Researcher: The target is a Tubulin/FtsZ GTPase domain-containing protein from Candidatus Thermoplasmatota, possibly just one domain.

Target sequence: MDVRVIGVGTLGRRMVVSLAKERKLKAQFVVVDDGDCDCCMTLTLDELKEAVPEILSADRVFILGALGGRTGTRAVEILIEHPAAASPRVEFYLVLPFAAESLRRRRAERLVARMKELGASVHLFDNEHLLRLNGHTTLRRAITIFPMRIQEAMYNFFRLSKETLEYEGFRLKDLDREIRLLEAVPAR

Starting nanobody, numbered sequentially along the chain: QVQLVESGGGLVQAGGSLRLSCAASGSISGRYRMGWYRQAPGKQRELVAAILSSGRTRYADSVKGRFTISRDNAKNTVYLQMNSLKPGDTAVYYCNLLYFGGGILDEYWGQGTQVTVSS

Predicted complex (target, then binder):
């Protein structure tokens, strides 16, 4: 089974780099970012436009990133122009920006609405929910939670033990309290 | 399988020129990007120049106007003409091929060639 994991933009690149360094996932790792990356196959946005059919042709495709920024949002926009992006074998794991980033938030919301209209499989992680942790943790720690949850989803797909799962200096279990706090507070 | 064979590196005085070449062995059909990355000691590997099978080129800002990438399709070979070399261009230069034709997405690297620019 050919599996492809694609990181888009800065957050997507960081997640893919972290996953690839563990050497536990049998997947082809690709980064779409306009910066340099030493670790993985890297495409610019222009190169992505030419490679969409190949990018989406694996047996399972996971696209990881944050919306609202330039490169990550554009990469998702490019990908969903191809009909294969609506296939259930293609799954998007996307972090939404804080609501206070109003222009970025509105752009992200418009894109998500279009993705749902097209029938794409989208898993959303809303940074606005992290505000429920105010006073219980630091911002630096809080912003690792959703990238960690996305990496957890990758480990679950590959049936890997999450005991050694790390992201940016945190292990999954080091965030257990924060995760429980988020789950206990009702959405407003 | 594709193998990349690099040549043309060496020692040169600042202000001088070198021409790197990279020949791809094997059959390449479809869409691809060929190019050059470089890595100086203690630094991350960075793109220097790339050329797509369409003929479009891309350059790092630090080399624009000094370096020229070109391709000989009949020989499956890319060249990097490096002019006005500076000590900051000292690095190992790696040929890279990204192939994305025929439903295949693959990447190949050369072994690298040292370029040293003395002041």
């Amino acid at each position: 089974m050919d599996v492809r994991v694609i990181g888009v933009g800065t957050l997507g690149r960081r997640m893919v780099v972290s996953l690839a360094k563990e050497r536990k996932l049998k997947a082809q790792f690709v980064v779409v970012d306009d910066g340099d990356c030493d670790c993985c196959m890297t495409l610019t946005l222009d190169e992505l436009k030419e490679a969409v059919p190949e990018i989406l042709s694996a047996d399972r495709v996971f696209i990881l990133g944050a919306l609202g920024g330039r490169t990550g949002t554009r990469a998702v926009e490019i990908l969903i122009e191809h009909p294969a992006a609506a296939s259930p074998r293609v799954e998007f794991y996307l972090v939404l920006p804080f609501a206070a980033e109003s222009l970025r938030r509105r752009r992200a919301e418009r894109l998500v609405a279009r993705m749902k209209e097209l029938g794409a499989s989208v898993h959303l992680f809303d940074n606005e929910h992290l505000l429920r942790l105010n006073g219980h943790t630091t911002l630096r720690r809080a912003i690792t939670i959703f990238p960690m949850r996305i990496q957890e989803a990758m480990y679950n797909f590959f049936r890997l033990s999450k005991e050694t799962l790390e992201y940016e200096g945190f292990r999954l279990k080091d965030l257990d309290r924060e995760i429980r706090l988020l789950e206990a507070v009702p959405a407003r | 399988q594709v193998q990349l064979v690099e040549s043309g590196g060496g020692l040169v005085q600042a202000g001088g020129s070198l021409r790197l070449s990279c020949a791809a062995s094997g059959s390449i059909s479809g869409r691809y990007r060929m190019g050059w990355y470089r890595q100086a000691p203690g630094k991350q590997r960075e793109l220097v120049a790339a050329i797509l099978s369409s003929g479009r080129t891309r350059y790092a800002d630090s080399v624009k106007g000094r370096f020229t990438i070109s391709r000989d399709n009949a020989k499956n070979t890319v060249y990097l003409q490096m002019n006005s070399l500076k000590p900051g261009d000292t690095a190992v230069y790696y040929c890279n091929l990204l192939y994305f034709g025929g439903g295949i997405l693959d990447e190949y690297w050369g072994q690298g060639t040292q370029v040293t620019v003395s002041s």

All structures and binding outcomes here are computed, not measured.

Where does the nanobody's Arg56→His variant, in CDR2, land relative to the starting design?

Modeller: On par, in the predictions. Arg56 forms a salt bridge with the target's Asp46, while histidine finds no stable partner. That bridge seems dispensable, and the starting design stays.

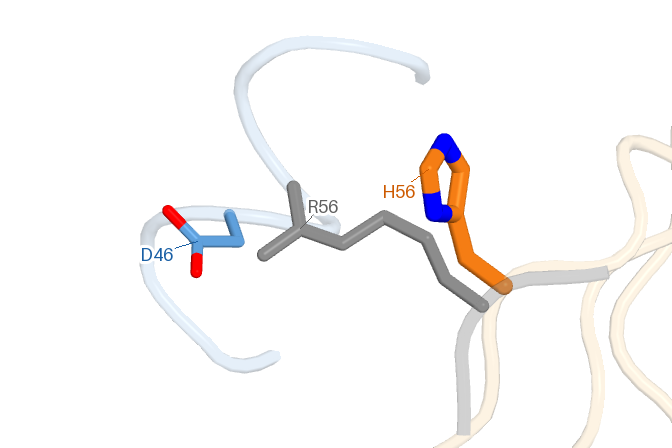
Arg56→His near the target's Asp46, with the old side chain gray, the new one orange and target residues blue. In every panel, a dashed line is a polar contact in that particular model; only those that persist from model to model count as bonds in the text.

Researcher: Would Arg31→Gln, in CDR1, bind more weakly or more strongly?

Modeller: Probably neither, by the predictions. Arg31 makes a salt bridge with the target's Glu54 and a hydrogen bond to the backbone of its Glu50. Neutral glutamine simply rests against Glu50, so the charge looks optional here.

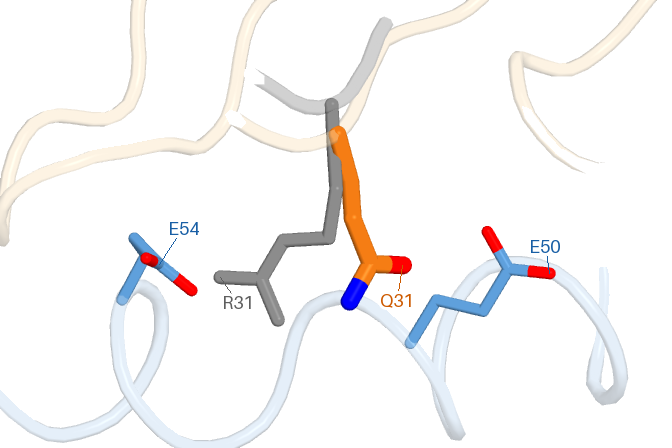
Arg31→Gln with the target's Glu50 and Glu54.

Researcher: Does binding rise after Arg31→His?

Modeller: No, it is predicted to stay flat. Histidine gives up both of arginine's bonds and only grazes the target's Glu50, again suggesting a tolerant position. Arg31 stays.

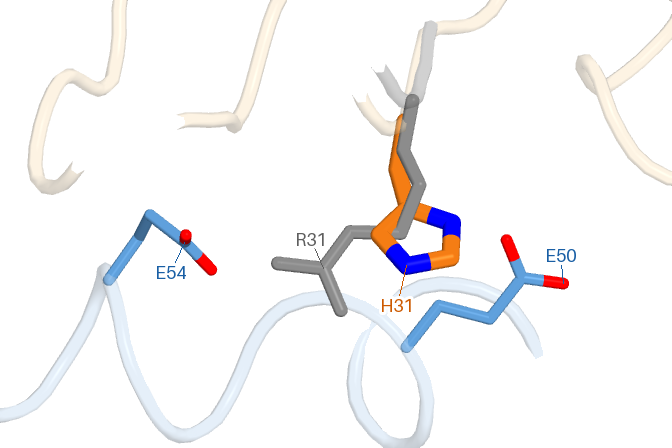
Arg31→His with the target's Glu50 and Glu54.

Researcher: How is binding affected by Arg33→Tyr, also in CDR1?

Modeller: Very negatively, the models say. Arg33 lies against the target's Glu47, forms a salt bridge with it and hydrogen-bonds to the target's Thr42 backbone. With tyrosine, no reliable binding arrangement emerges. A rigid, neutral ring probably cannot replace a flexible, charged group serving two partners.

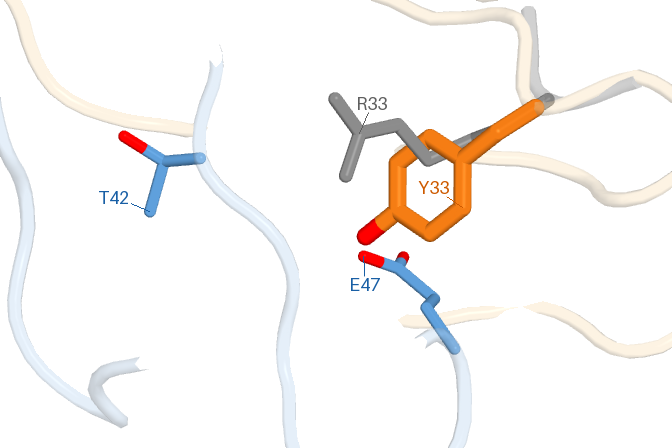
Arg33→Tyr laid onto the earlier design's pose, with the target's Thr42 and Glu47.

Researcher: Suppose someone swaps in Gly101→Leu, in CDR3. Is that an upgrade?

Modeller: No, a predicted downgrade. Gly101 only brushes the target's Glu54, and the leucine variant cannot be placed with confidence. So faint a contact doesn't explain the loss.

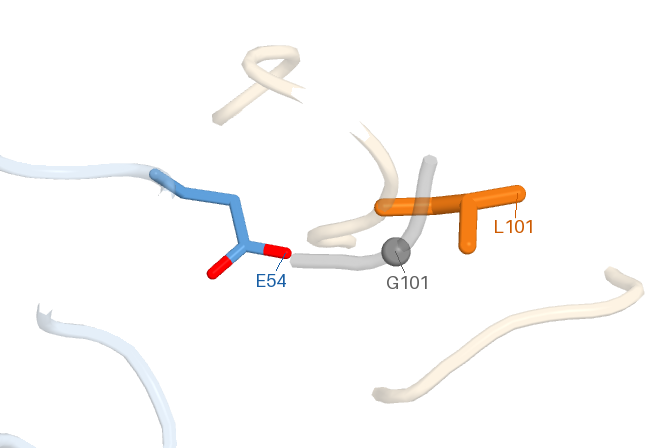
Gly101→Leu near the target's Glu54.

Researcher: Where does Arg33→His land relative to the best design so far?

Modeller: Far below it, as modelled. Again the complex is too uncertain to read. Histidine is shorter and mostly neutral, which supports the idea that bridging the target's Thr42 and Glu47 takes arginine's reach and charge.

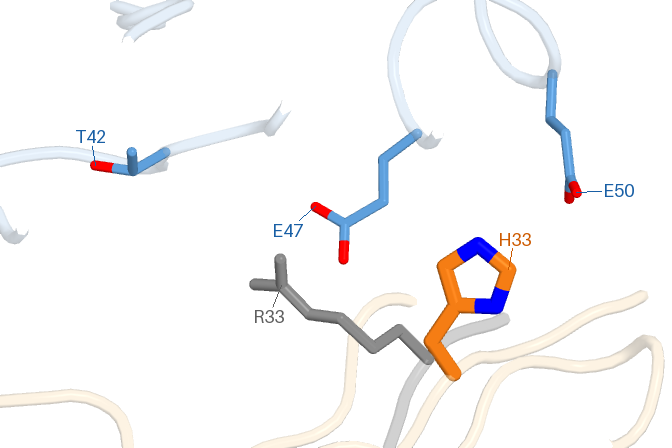
Arg33→His laid onto the earlier design's pose, with the target's Thr42, Glu47 and Glu50.

Researcher: Would Ile104→Arg, in CDR3, weaken binding or strengthen it?

Modeller: Strengthen it greatly, by prediction, making this the best design so far. Both side chains merely skim the target's Glu54, but the nanobody's Gly102 and Gly103 now hydrogen-bond to it through their backbones. The nanobody's Phe100 shifts toward the target's Glu47, whose salt bridge with the nanobody's Arg58 is lost. The positive charge may help the loop settle against this acidic helix.

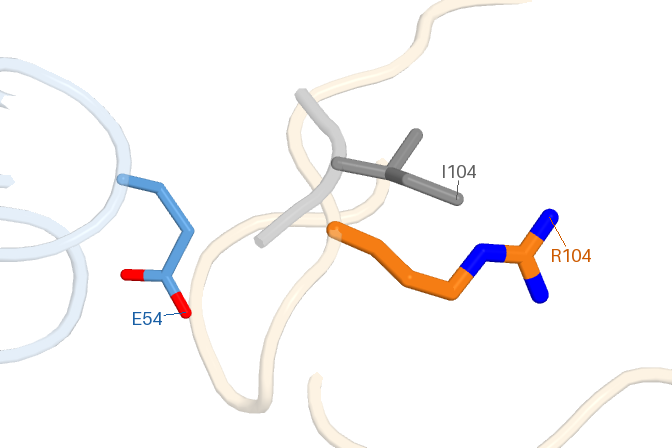
Ile104→Arg near the target's Glu54.

Researcher: With Arg104 carried forward, does binding rise after Glu107→Gln, in CDR3?

Modeller: No, it is predicted to fall. Glu107 sits against the target's Met41, which glutamine hardly reaches, and the nanobody's Arg31 moves its salt bridge from the target's Glu50 to Glu54. The swap preserves size, so the charge may help position the loop. Glu107 stays.

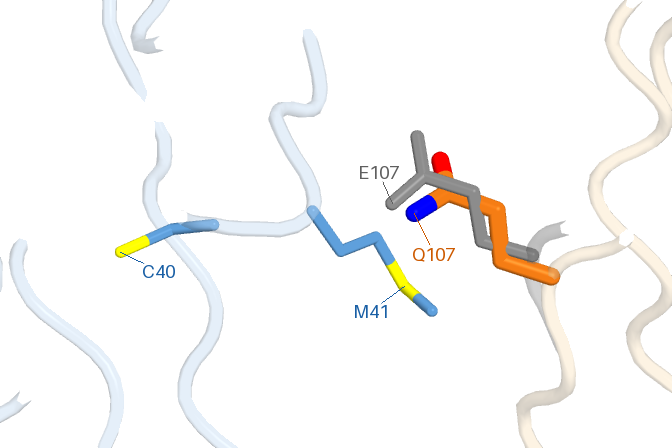
Glu107→Gln with the target's Cys40 and Met41.

Researcher: What do Arg56→Pro and Gly101→Tyr together do to binding?

Modeller: They improve it in the models, and both are carried forward. Proline drops Arg56's by now faint contact with the target's Asp46. Gly101 brushes the target's Glu50, Ala51 and Glu54, and tyrosine only Glu54. Elsewhere, the nanobody's Leu52 settles against the target's Glu47, and its Arg31 pairs with Glu54. This variant cannot tell us which change deserves the credit.

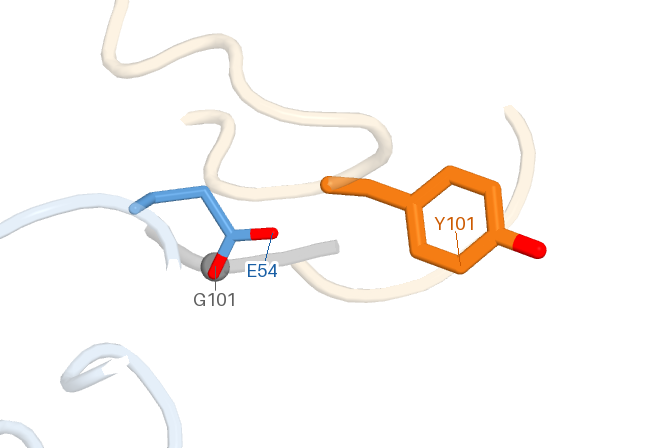
Gly101→Tyr near the target's Glu54, with the old binder laid onto the new pose.

Researcher: Would swapping in Gly102→Val, in CDR3, be an upgrade?

Modeller: No, a large predicted downgrade. The backbone hydrogen bonds from positions 102 and 103 to the target's Glu54 both disappear, and valine scarcely meets that residue. Glycine allows backbone angles that branched valine resists, and this turn probably needs them.

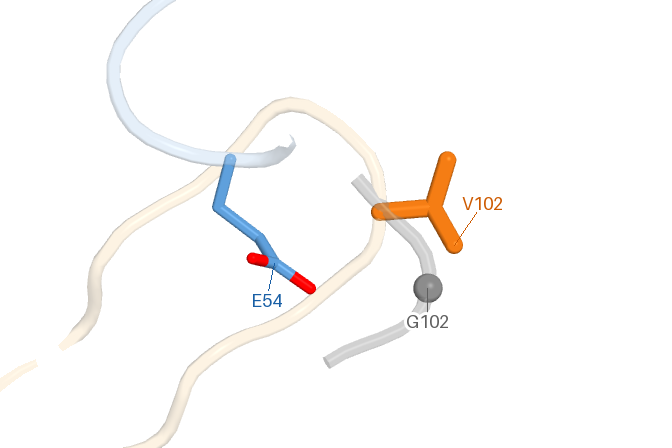
Gly102→Val near the target's Glu54.

Researcher: Where does Leu98→Ile, in CDR3, land?

Modeller: Above the best design so far in the predictions, so it takes over. Leucine lies against the target's Met41 and Leu43, and isoleucine against Met41 alone. Both suit this hydrophobic strand surface, and the contacts don't account for the gain.

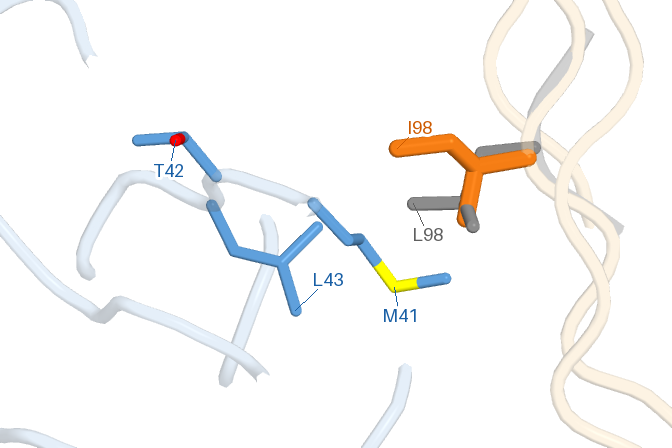
Leu98→Ile with the target's Met41, Thr42 and Leu43.

Researcher: With Ile98 in place, would Phe100→Ile, in CDR3, bind more weakly or more strongly?

Modeller: Much more weakly, the models suggest. Phe100 spreads across the target's Glu50, Ala51 and Glu54, while isoleucine yields no trustworthy complex. A broad ring can cover alanine and the glutamates' carbon stems, which a smaller, branched side chain probably cannot.

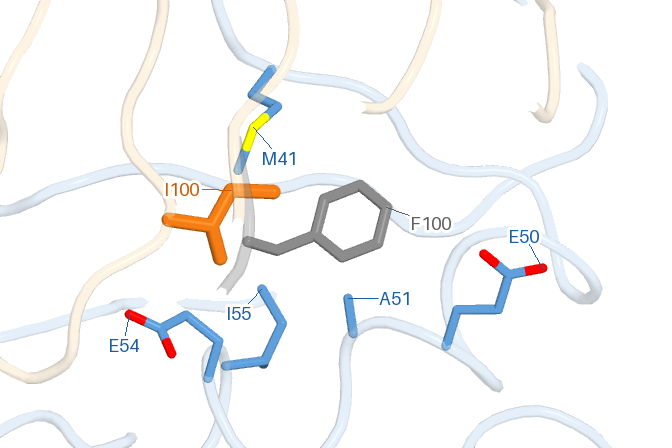
Phe100→Ile with the target's Met41, Glu50, Ala51, Glu54 and Ile55.

Researcher: Does binding rise after Arg104→Ala?

Modeller: No, it falls sharply in the prediction. Alanine just grazes the target's Arg4 and Glu54, and the nanobody's Gly102 and Gly103 lose their hydrogen bonds to Glu54. Those bonds are also absent with isoleucine here, so arginine seems to contribute something beyond merely removing isoleucine.

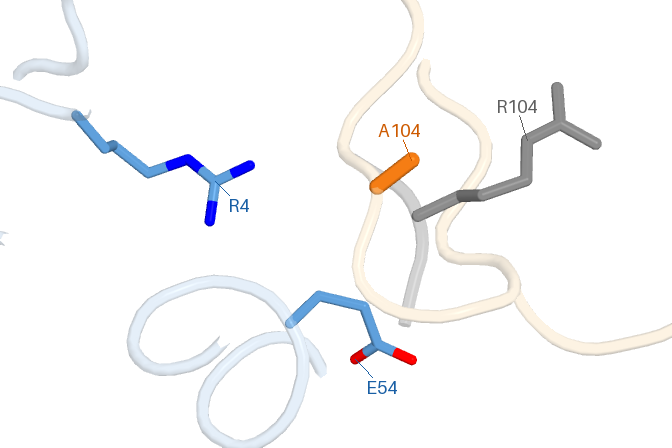
Arg104→Ala near the target's Arg4 and Glu54.

Researcher: How is binding affected by Ile98→Arg?

Modeller: The predicted effect is strongly negative. Arginine keeps the contact with the target's Met41 and adds a hydrogen bond to its Thr42 backbone and a salt bridge with its Glu47. But the nanobody's Arg33 loses its own bond to Thr42, and its Leu52 and Arg58 let go of Glu47. The newcomer apparently competes for partners that are already taken.

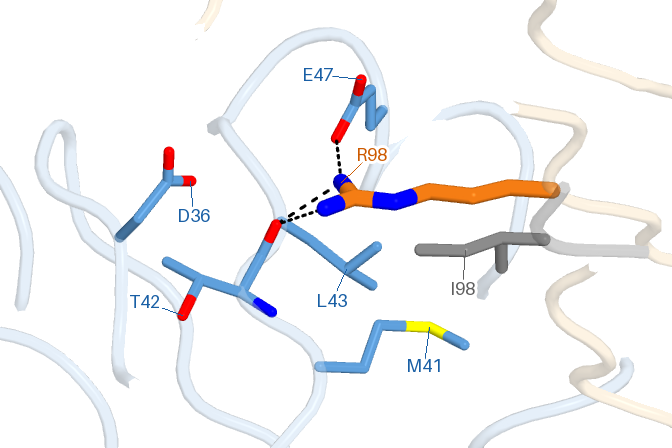
Ile98→Arg with the target's Asp36, Met41, Thr42, Leu43 and Glu47.

Researcher: Suppose someone reverts Tyr101→Gly, keeping Pro56. Is that an upgrade?

Modeller: No, a computed downgrade, so tyrosine helps in its own right here. Either residue only skims the target's Glu54, but with glycine the backbone bonds from positions 102 and 103 to Glu54 vanish. Tyrosine may steady the loop in this design. Bulk alone may not suffice, since leucine fares poorly in the starting design.

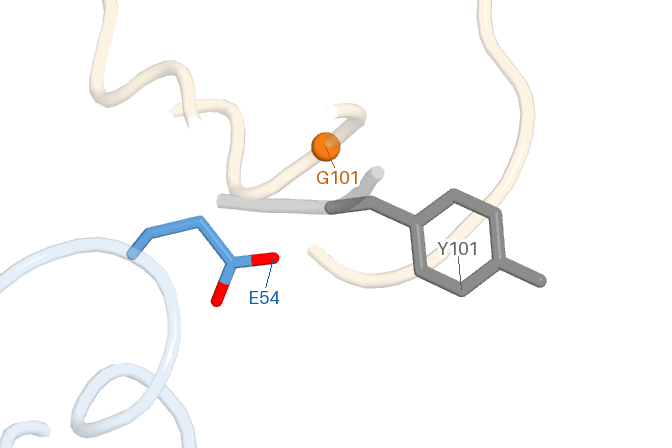
Tyr101→Gly near the target's Glu54.

Researcher: Where does Asp106→Ser, in CDR3, land?

Modeller: Far below the best design so far, by prediction. Both residues have only marginal contact with the target's Met41, yet the same two backbone bonds to its Glu54 are lost. Aspartate probably helps hold the loop's shape.

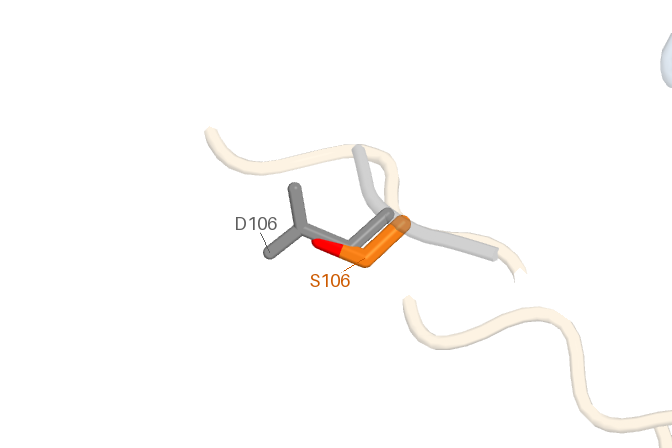
Asp106→Ser, with no target residue close enough to be drawn.

Researcher: Which design comes out best overall?

Modeller: The one carrying Arg56→Pro, Leu98→Ile, Gly101→Tyr and Ile104→Arg. It is predicted to bind far better than the start, with a confidently modelled interface.

Final sequence: QVQLVESGGGLVQAGGSLRLSCAASGSISGRYRMGWYRQAPGKQRELVAAILSSGPTRYADSVKGRFTISRDNAKNTVYLQMNSLKPGDTAVYYCNLIYFYGGRLDEYWGQGTQVTVSS

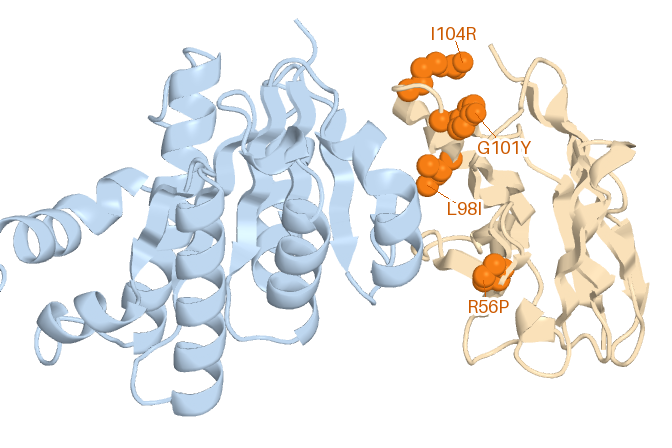
The whole final complex, target pale blue and nanobody pale orange, with side chains that differ from the start as orange spheres.

Researcher: What does this target want from a binder?

Modeller: The predictions favor a binder that engages both its acidic helix and the neighboring strands. On the nanobody, that means arginine at 33 for the target's Thr42 and Glu47, an aromatic ring at 100 over its Glu50, Ala51 and Glu54, and hydrophobic isoleucine at 98, with Glu107, against its Met41. The nanobody's Leu105 also lies on the strands, though it is untested.

They also favor a CDR3 that presents the Gly102 and Gly103 backbone to the target's Glu54. Tyr101, Arg104 and Asp106 appear to support that shape while hardly touching the target themselves. Nanobody positions 31 and 56 look tolerant.

They disfavor rings at 33, branched side chains at 100 or 102, removing the charge at 104, 106 or 107, and an arginine at 98 that competes with existing contacts.